# Designing a nanobody against a carboxymuconolactone decarboxylase family protein

The target is a carboxymuconolactone decarboxylase family protein from Actinomycetes.

Target sequence: MTTPTRPQADRPPFLDKTNPDVFAALGDVAGQVSDACEAAGLDRVDIELLNVAISQRNGCAYCTDLHTRRARKAGADQQLLDALPVWGESALFTDRQRAILDLGLTITSLPSPRRRRRAIRAGRRHLTVDQLAAVEWSAILMNAFNRVSIMSEHPVKRRSTPKNKG

Starting nanobody, numbered sequentially along the chain: QVQLQESGGGLVQAGGSLRLSCTYSGQKLGLYKIGWFRQAPGKERETVATIRWLSGSTQYADAVKGRFTISRDNAKDTVYLEMNSLKPEDTAVYYCASKSTDEFMWLEYNWGQGTQVTVSS

The two are predicted to dock like this:
């Protein structure tokens, strides 16, 4: 069930439109993180799963919608995405994916130093140093974009099913 | 989205020079970087040179350092690749491409149509 939205006149400003130069600078950092992910040889599916998981944890409807679609485009099937909120209880995820998800959600919650160090050690069993660093930056940036979209109340619109081309 | 059109390719003898142009138009907000890539027959597309939109920082493939220069002319909405001391191994289709920095996090290149550069021995 969707909650009623506020009238248009009562909506907060879109941060990306009110301060476009600030948003452009944030986007430039995101581009550099994207480059680091590519250079490190990270799997696009794994990064989009991370993006979805962080967005779900933070409650960003806009970002969850966006990154679920991108995860599917990158190759994640629906069963995997259905299991993502409970990834710790599911056998569908590889050990590498679990390490990535654990690390990104650790960055999101910032628990005790002992818990953070455990996540890093688990990550290092499956990721090179460059890969681990790029995953951490991806998680940091996803948290930032979640906050921009949540505070801006970016809307999610219902989409039509794309027509097949004959 | 930025639209890209390449020009300036052609046939040149080894040791010669060419200047490629990439005119960009359309929505430039959120542009992260723009640059030149090349693809020789049977090979993967590779980065040649890029320029960061906000900082102006440039990056070059090792194979072209000292020989190629990327530059940007904002008044003409054009990115150039000045290619000097050309070698037969520089023969390829050269593409202009850009990345945008909107909230998509893992960005894809937007590609031009390409321009052929052929360097004869």
């Amino acid at each position: 069930m969707t909650t009623p939205t506020r009238p248009q006149a009562d909506r907060p400003p879109f941060l990306d439109k009110t301060n476009p130069d600030v948003f452009a600078a944030l986007g430039d950092v995101a581009g550099q993180v994207s480059d680091a992910c590519e250079a490190a040889g990270l799997d696009r599916v794994d990064i989009e799963l991370l993006n979805v998981a962080i967005s779900q944890r933070n409650g960003c409807a806009y970002c969850t919608d966006l990154h679920t679609r991108r995860a599917r485009k990158a190759g994640a099937d629906q069963q995997l995405l259905d299991a993502l909120p409970v990834w710790g209880e599911s056998a569908l995820f590889t050990d590498r994916q679990r390490a990535i998800l654990d690390l990104g959600l650790t960055i999101t919650s910032l628990p005790s130093p002992r818990r953070r160090r455990r996540a890093i050690r688990a990550g290092r069993r499956h990721l090179t140093v460059d890969q681990l660093a790029a995953v951490e930056w991806s998680a940091i940036l996803m948290n930032a974009f979640n906050r921009v979209s949540i505070m801006s109340e970016h809307p999610v619109k219902r989409r039509s099913t794309p027509k097949n081309k004959g | 989205q930025v639209q890209l059109q390449e020009s300036g390719g052609g046939l040149v003898q080894a040791g010669g020079s060419l200047r490629l142009s990439c005119t960009y138009s359309g929505q430039k907000l959120g542009l992260y970087k723009i640059g030149w890539f090349r693809q020789a027959p049977g090979k993967e597309r590779e980065t040649v040179a890029t320029i960061r939109w906000l900082s102006g920082s440039t990056q070059y493939a090792d194979a072209v350092k000292g020989r190629f220069t990327i530059s940007r002319d904002n008044a003409k909405d054009t990115v150039y690749l000045e290619m000097n001391s050309l070698k037969p191994e520089d023969t390829a289709v050269y593409y202009c491409a850009s990345k945008s920095t909107d909230e998509f996090m893992w960005l894809e290149y937007n590609w031009g149509q390409g321009t052929q550069v052929t360097v004869s021995s």

Every structure and binding effect described here is predicted by computation, and none is measured in an experiment.

## Arginine 52 to valine

Problem: With the starting nanobody as the template, what happens when CDR2 arginine 52 becomes valine?

Solution: Predicted affinity is lower. Arg52 forms a salt bridge with target Asp28 and lies against Gln32, whereas the short, uncharged valine only grazes Asp28. The template is unchanged.

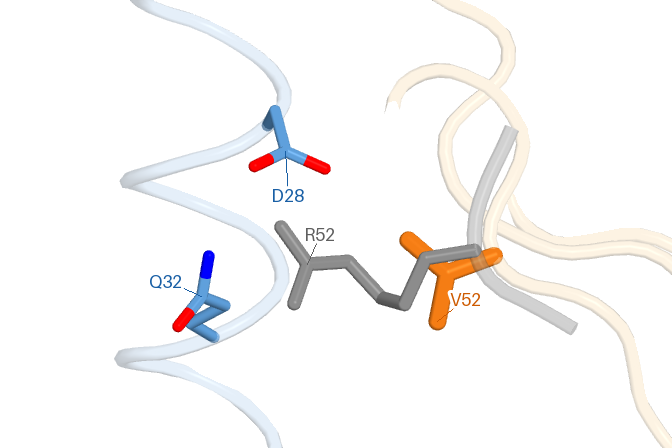
Arginine 52 to valine near target Asp28 and Gln32, with the old side chain gray, the new one orange and target residues blue. These views use one predicted model apiece and draw its polar contacts as dashes; the discussion ignores those that don't recur across predictions.

## Tyrosine 32 to arginine

Problem: How does the design respond to mutating CDR1 tyrosine 32 to arginine?

Solution: The mutation is predicted to be highly deleterious. Tyr32 covers target Asp28, Gly31, Gln32 and Asp35 along one helix and hydrogen-bonds to Asp35. Despite those nearby acids, the arginine variant finds no reliable binding pose, so the template keeps tyrosine.

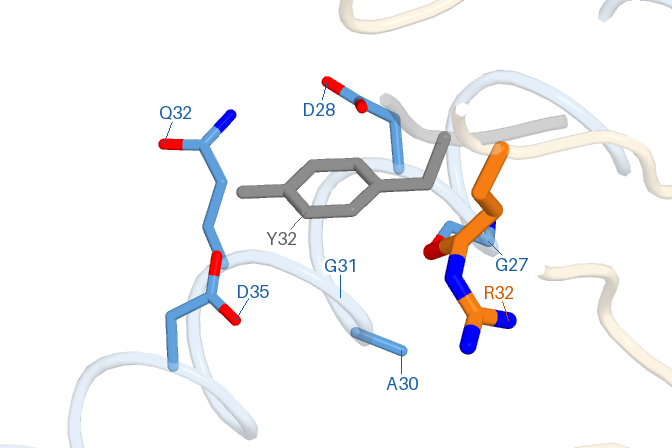
Tyrosine 32 to arginine, with target Asp28, Gly31, Gln32 and Asp35.

## Methionine 105 to threonine

Problem: What follows from changing CDR3 methionine 105 to threonine?

Solution: The modelled interface improves. Met105 rests on target His67 and Phe145. Threonine keeps Phe145, reaches Leu141 and hydrogen-bonds to Asn51, although binder Trp106 loses its hydrogen bond to target Glu38. A compact side chain with both a methyl and a hydroxyl seems to suit this partly polar site. This variant becomes the template.

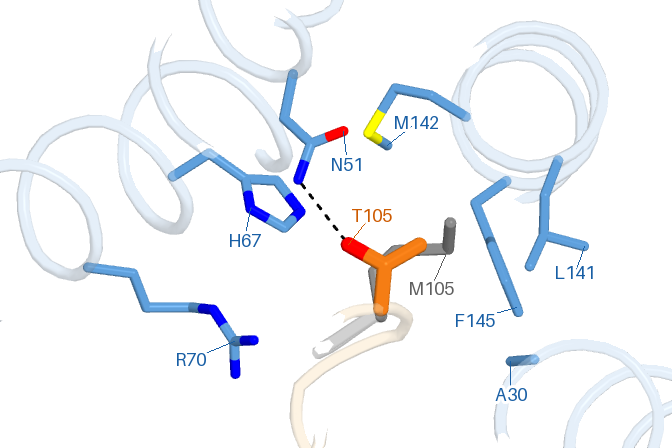
Methionine 105 to threonine, with target Asn51, His67, Leu141 and Phe145.

## Leucine 107 to isoleucine

Problem: Does it matter if CDR3 leucine 107 becomes its isomer, isoleucine?

Solution: The modelled interaction gets weaker. Isoleucine retains the backbone hydrogen bond to target Ser34 but not leucine's packing against Gly31 and Ser34. Binder Trp106 also loses a backbone hydrogen bond to target Arg70. Branching closer to the backbone may fit this helix surface less well, and leucine stays.

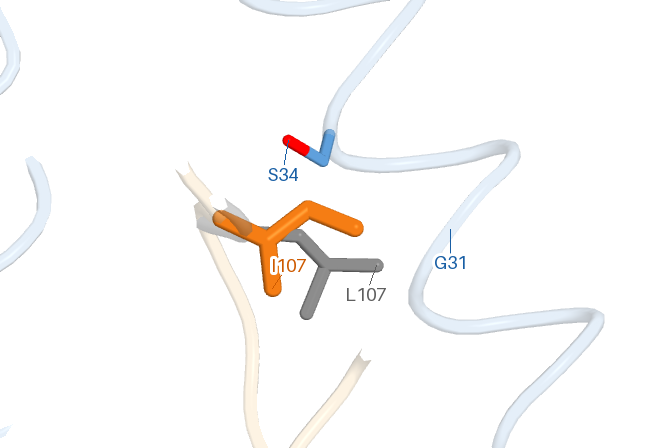
Leucine 107 to isoleucine, with target Gly31 and Ser34.

## Threonine 105 to aspartate

Problem: What is the effect of mutating threonine 105 to aspartate?

Solution: The change is predicted to be harmful. Aspartate gains a salt bridge with target Arg70 but gives up threonine's contacts with Asn51, Leu141 and Phe145, and the neighboring loop contacts rearrange. The ion pair apparently cannot repay leaving that site. Threonine stays.

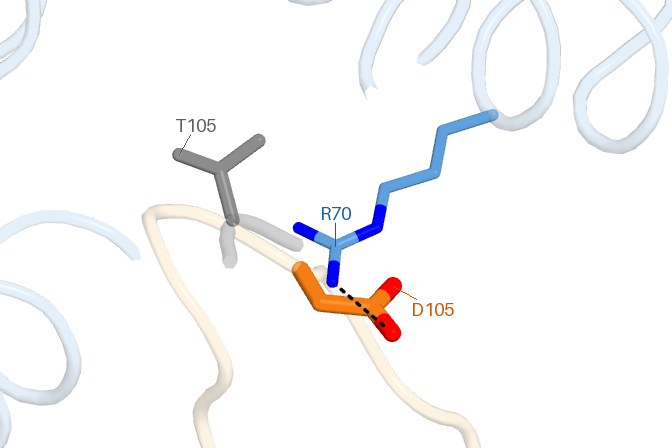
Threonine 105 to aspartate near target Arg70, with the old binder laid onto the new pose.

## Tyrosine 32 to serine

Problem: How does the nanobody fare when tyrosine 32 becomes serine?

Solution: The modelled interface deteriorates sharply, and no trustworthy pose emerges. Serine keeps a hydroxyl but probably lacks the reach to cover the target helix from Asp28 to Asp35, as tyrosine's ring does. The template stands.

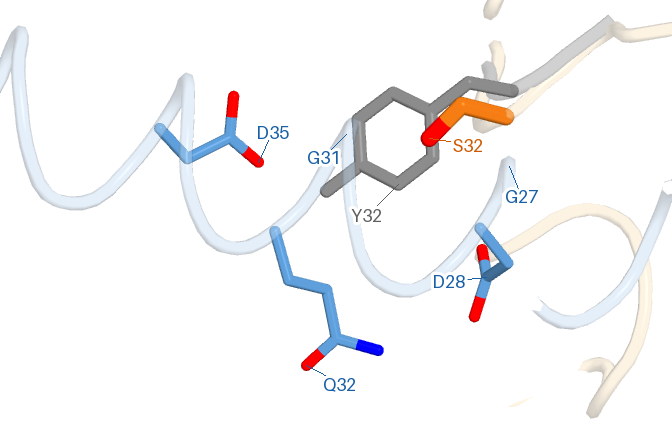
Tyrosine 32 to serine, with target Asp28, Gly31, Gln32 and Asp35.

## Arginine 52 to serine

Problem: What happens if arginine 52 is replaced by serine?

Solution: Predicted affinity is much lower. The salt bridge to target Asp28 and the packing on Gln32 vanish, and serine makes no lasting contact of its own. Together with valine, this suggests that the position needs length and positive charge. Arginine stays.

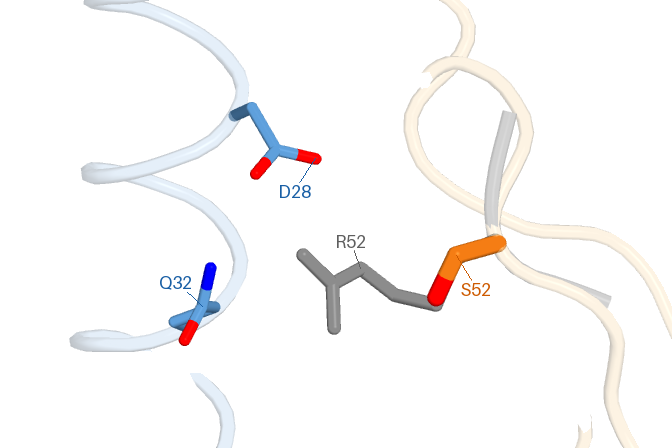
Arginine 52 to serine, with target Asp28 and Gln32.

## Glutamate 103 to phenylalanine

Problem: What does mutating CDR3 glutamate 103 to phenylalanine do?

Solution: The modelled interaction gets stronger. Glutamate only brushes target Leu66 and His67. Phenylalanine settles among Asp16, Phe23, Tyr62, Phe145, Val148 and His154, and its backbone hydrogen-bonds to His67. Filling this largely aromatic pocket with a nonpolar ring probably explains the gain. Binder Thr101 and Leu107 also pick up target Ala30, and this variant becomes the template.

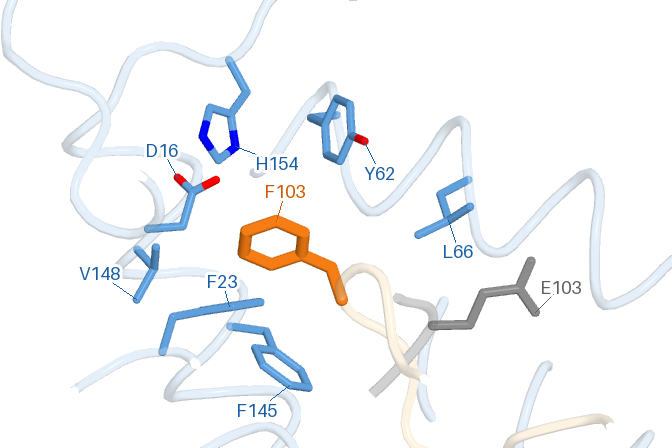
Glutamate 103 to phenylalanine among target Phe23, Tyr62, Phe145, Val148 and His154, with the old binder laid onto the new pose.

## Tyrosine 32 to histidine, threonine 101 to arginine, phenylalanine 104 to tryptophan

Problem: What results from combining tyrosine 32 to histidine with two CDR3 mutations, threonine 101 to arginine and phenylalanine 104 to tryptophan?

Solution: The combination is predicted to be strongly deleterious. His32 keeps most of tyrosine's contacts, while Arg101 touches target Asp28 instead of Ala30. Trp104 reaches target Phe23, Tyr62 and His154, which line the pocket that binder Phe103 uses in the template. The pose shifts, and binder Arg52 trades its salt bridge with target Asp28 for one with Asp35. No single mutation can be blamed, and none is kept.

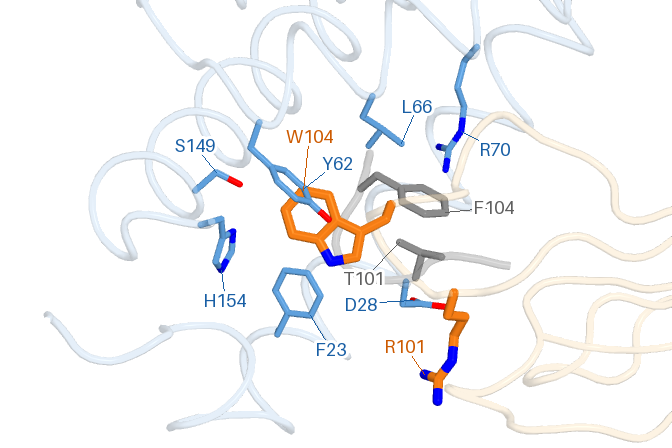
Phenylalanine 104 to tryptophan and threonine 101 to arginine near target Phe23, Asp28, Tyr62 and Leu66, with the old binder laid onto the new pose.

## Phenylalanine 103 to lysine

Problem: How does the interface respond when phenylalanine 103 becomes lysine?

Solution: Predicted affinity is lower. Lysine still lies against target Phe23, Tyr62 and Phe145 but loses Asp16, Val148 and His154. A thin, charged chain likely suits this pocket less well than a ring, so phenylalanine stays.

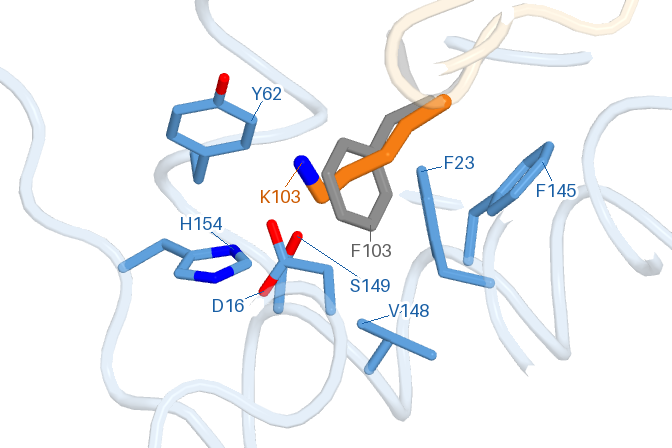
Phenylalanine 103 to lysine, with target Phe23, Tyr62, Phe145, Val148 and His154.

## Tyrosine 32 to aspartate

Problem: What comes of changing tyrosine 32 to aspartate?

Solution: The mutation is predicted to be very harmful, leaving no dependable pose. It removes the ring and would put a negative charge near target Asp28 and Asp35. Because arginine and serine also fare badly, loss of the ring is the likelier common cause. Tyrosine stays.

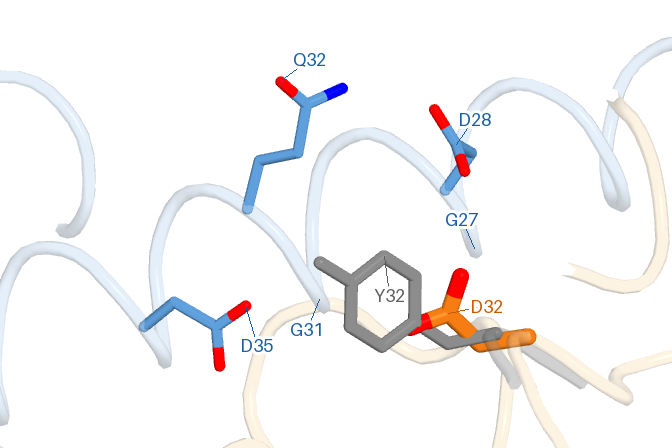
Tyrosine 32 to aspartate near target Asp28, Gly31, Gln32 and Asp35, with the variant laid onto the earlier design's pose.

## Leucine 29 to phenylalanine, phenylalanine 103 to tyrosine, leucine 107 to tyrosine

Problem: What happens when CDR1 leucine 29 becomes phenylalanine while phenylalanine 103 and leucine 107 both become tyrosine?

Solution: The modelled interface deteriorates. Phe29 loses leucine's hold on target Pro20 and Phe23. Tyr103 gains a hydrogen bond to target Ser149 but loses Asp16, Val148, His154 and the backbone bond to His67. Tyr107 keeps leucine's contacts, while binder Thr105 lets go of target Asn51. The individual effects cannot be separated, and the template is unchanged.

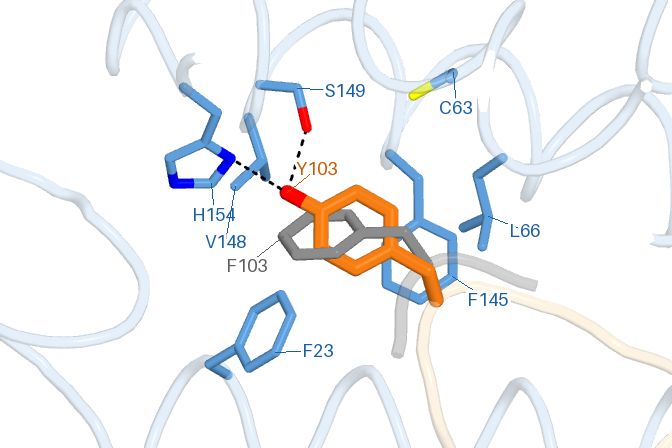
Phenylalanine 103 to tyrosine, with target Phe23, Cys63, Leu66, Phe145 and Ser149.

## Threonine 105 to arginine

Problem: How does the design fare with threonine 105 mutated to arginine?

Solution: The modelled interaction gets much weaker. In this template, threonine hydrogen-bonds to target Asn51 and Ser138 and nestles against Leu141 and Phe145. Arginine loses all of these and ends up beside the like-charged target Arg70. It is probably both too large and unsuitably charged. Threonine stays.

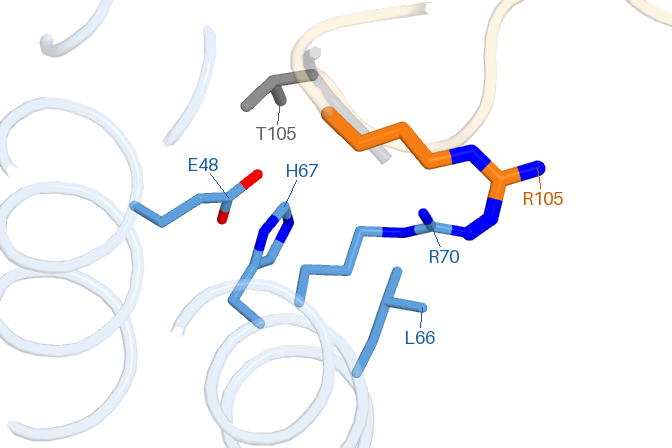
Threonine 105 to arginine near target Glu48, Leu66, His67 and Arg70, with the old binder laid onto the new pose.

## Phenylalanine 104 to glycine

Problem: What is the effect of changing phenylalanine 104 to glycine?

Solution: The mutation is predicted to be beneficial. Phe104 leans on target Leu66 and Arg70, whereas glycine makes only glancing contact, so the local contacts do not explain the gain. Glycine may let the loop settle differently: binder Thr101 now reaches target Phe23 and Phe145, and binder Asp102 gains a backbone hydrogen bond to target Arg70, although some other contacts lapse. This variant becomes the template.

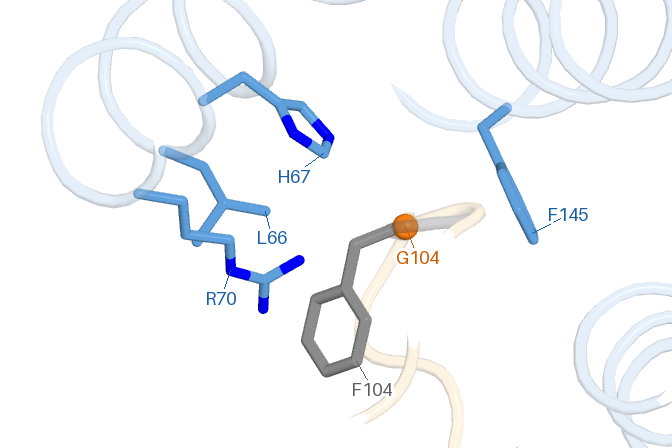
Phenylalanine 104 to glycine, with target Leu66, His67, Arg70 and Phe145.

## Tryptophan 106 to tyrosine

Problem: What happens when CDR3 tryptophan 106 becomes tyrosine?

Solution: The swap is predicted to be neutral. Both rings sit against target Cys37, Glu38, Leu42, Arg44 and Ile47. Tyrosine loses Asp43 but hydrogen-bonds to the backbone of Leu42 and, through its own backbone, to Arg44. Either ring seems to serve, and the template keeps tryptophan.

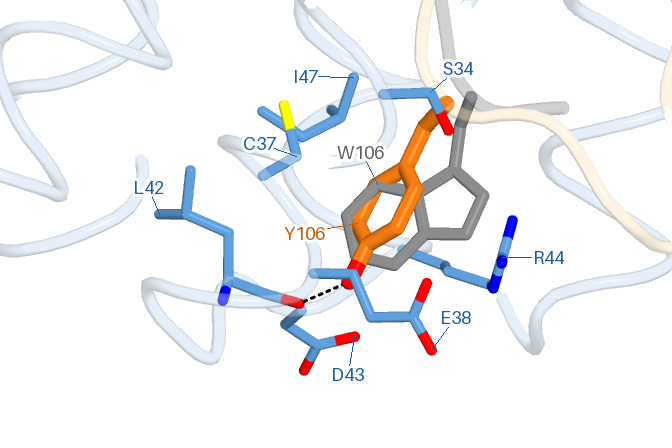
Tryptophan 106 to tyrosine, with target Cys37, Glu38, Leu42, Arg44 and Ile47.

## Lysine 28 to threonine, glycine 30 to threonine, tryptophan 106 to tyrosine

Problem: What if tryptophan 106 to tyrosine is combined with two CDR1 mutations, lysine 28 to threonine and glycine 30 to threonine?

Solution: Predicted affinity is higher. Position 28 has no persistent target contact before or after, but Thr30 presses on target Phe23, which glycine only skims. Tyr106 repeats its earlier contacts, and binder Thr105 gains a backbone hydrogen bond with target Ser34, while binder Thr101 loses target Phe23 and Phe145. Since Tyr106 alone is predicted to be neutral, the CDR1 pair probably contributes, though neither mutation is tested separately. All three enter the template.

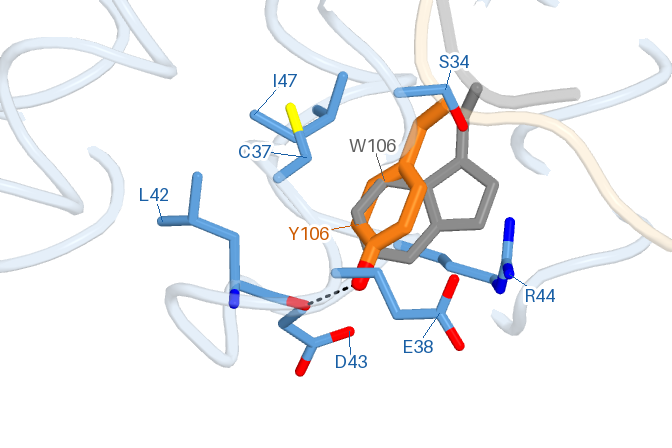
Tryptophan 106 to tyrosine, with target Ser34, Glu38, Leu42, Arg44 and Ile47.

## Leucine 29 to phenylalanine, phenylalanine 103 to proline, glutamate 108 to tyrosine

Problem: What follows from mutating leucine 29 to phenylalanine, phenylalanine 103 to proline and CDR3 glutamate 108 to tyrosine?

Solution: The modelled interface deteriorates greatly. Phe29 again loses target Pro20 and Phe23. Pro103 touches target Leu66 and Phe145 but leaves most of the aromatic pocket. Tyr108 lies against target Arg44 and Arg70 but forfeits glutamate's salt bridge to Lys73. Any of these losses could contribute, and the template stands.

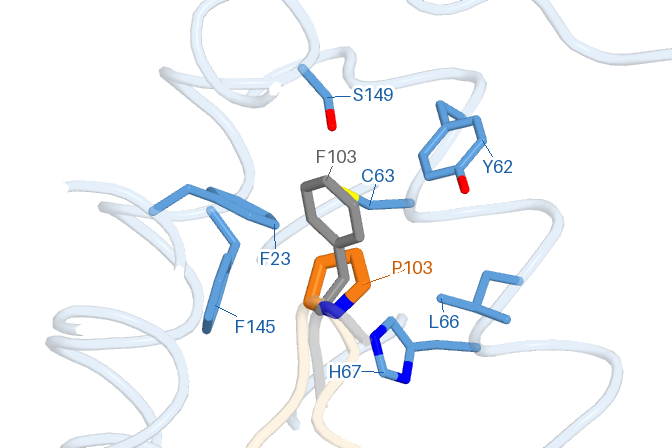
Phenylalanine 103 to proline, with target Phe23, Tyr62, Leu66, His67 and Phe145.

## Leucine 54 to proline, phenylalanine 103 to tyrosine, threonine 105 to serine

Problem: How does the design respond to CDR2 leucine 54 to proline, together with phenylalanine 103 to tyrosine and threonine 105 to serine?

Solution: The set is predicted to be deleterious. Pro54 loses target Ala25 and only grazes Asp28. Tyr103 keeps most pocket contacts, exchanging target Val148 for Leu66. Ser105 lacks threonine's hydrogen bonds and its packing on target Ser138 and Leu141, and binder Leu29 and Thr30 slip off target Phe23. The cost cannot be assigned to one mutation, and none is carried forward.

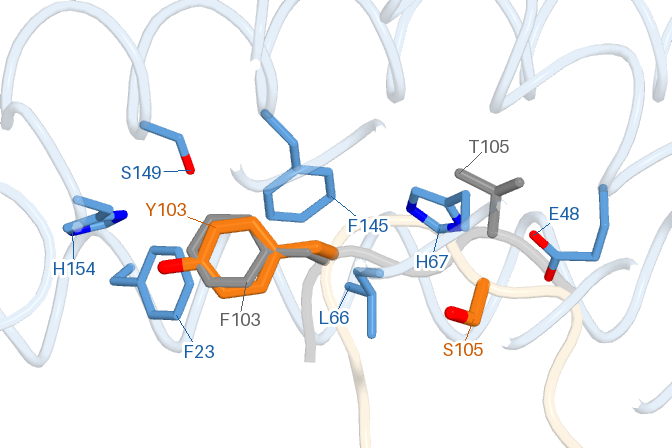
Phenylalanine 103 to tyrosine and threonine 105 to serine, with target Phe23, Leu66, His67, Phe145 and His154.

## What the target wants from a binder

The best design carries Thr28, Thr30, Phe103, Gly104, Thr105 and Tyr106 as its changes from the start. Its predicted affinity is much higher, and its interface is modelled with confidence.

Final sequence: QVQLQESGGGLVQAGGSLRLSCTYSGQTLTLYKIGWFRQAPGKERETVATIRWLSGSTQYADAVKGRFTISRDNAKDTVYLEMNSLKPEDTAVYYCASKSTDFGTYLEYNWGQGTQVTVSS

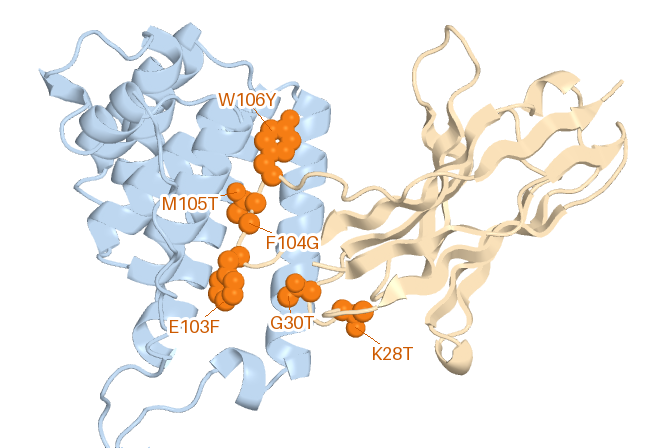
The final complex, with the target pale blue, the binder pale orange and the side chains that differ from the start as orange spheres.

Along the target helix bearing Asp28 and Asp35, the predictions favor the ring of binder Tyr32, the long, positive Arg52 and leucine over isoleucine at 107. In CDR3 they favor phenylalanine at 103 for the pocket lined by target Phe23, Tyr62 and Phe145, with glycine beside it at 104. Position 105 suits a small, uncharged threonine that bonds to target Asn51 and Ser138, and 106 accepts tryptophan or tyrosine.

Binder Leu29, Thr30 and Leu54 add packing, and Lys33, Lys99 and Glu108 pair with target Asp35, Glu38 and Lys73 respectively, though none of these six is tested alone. The predictions disfavor removing the ring at 32, shortening residue 52, or placing a charge at 103 or 105, even when it brings a new salt bridge.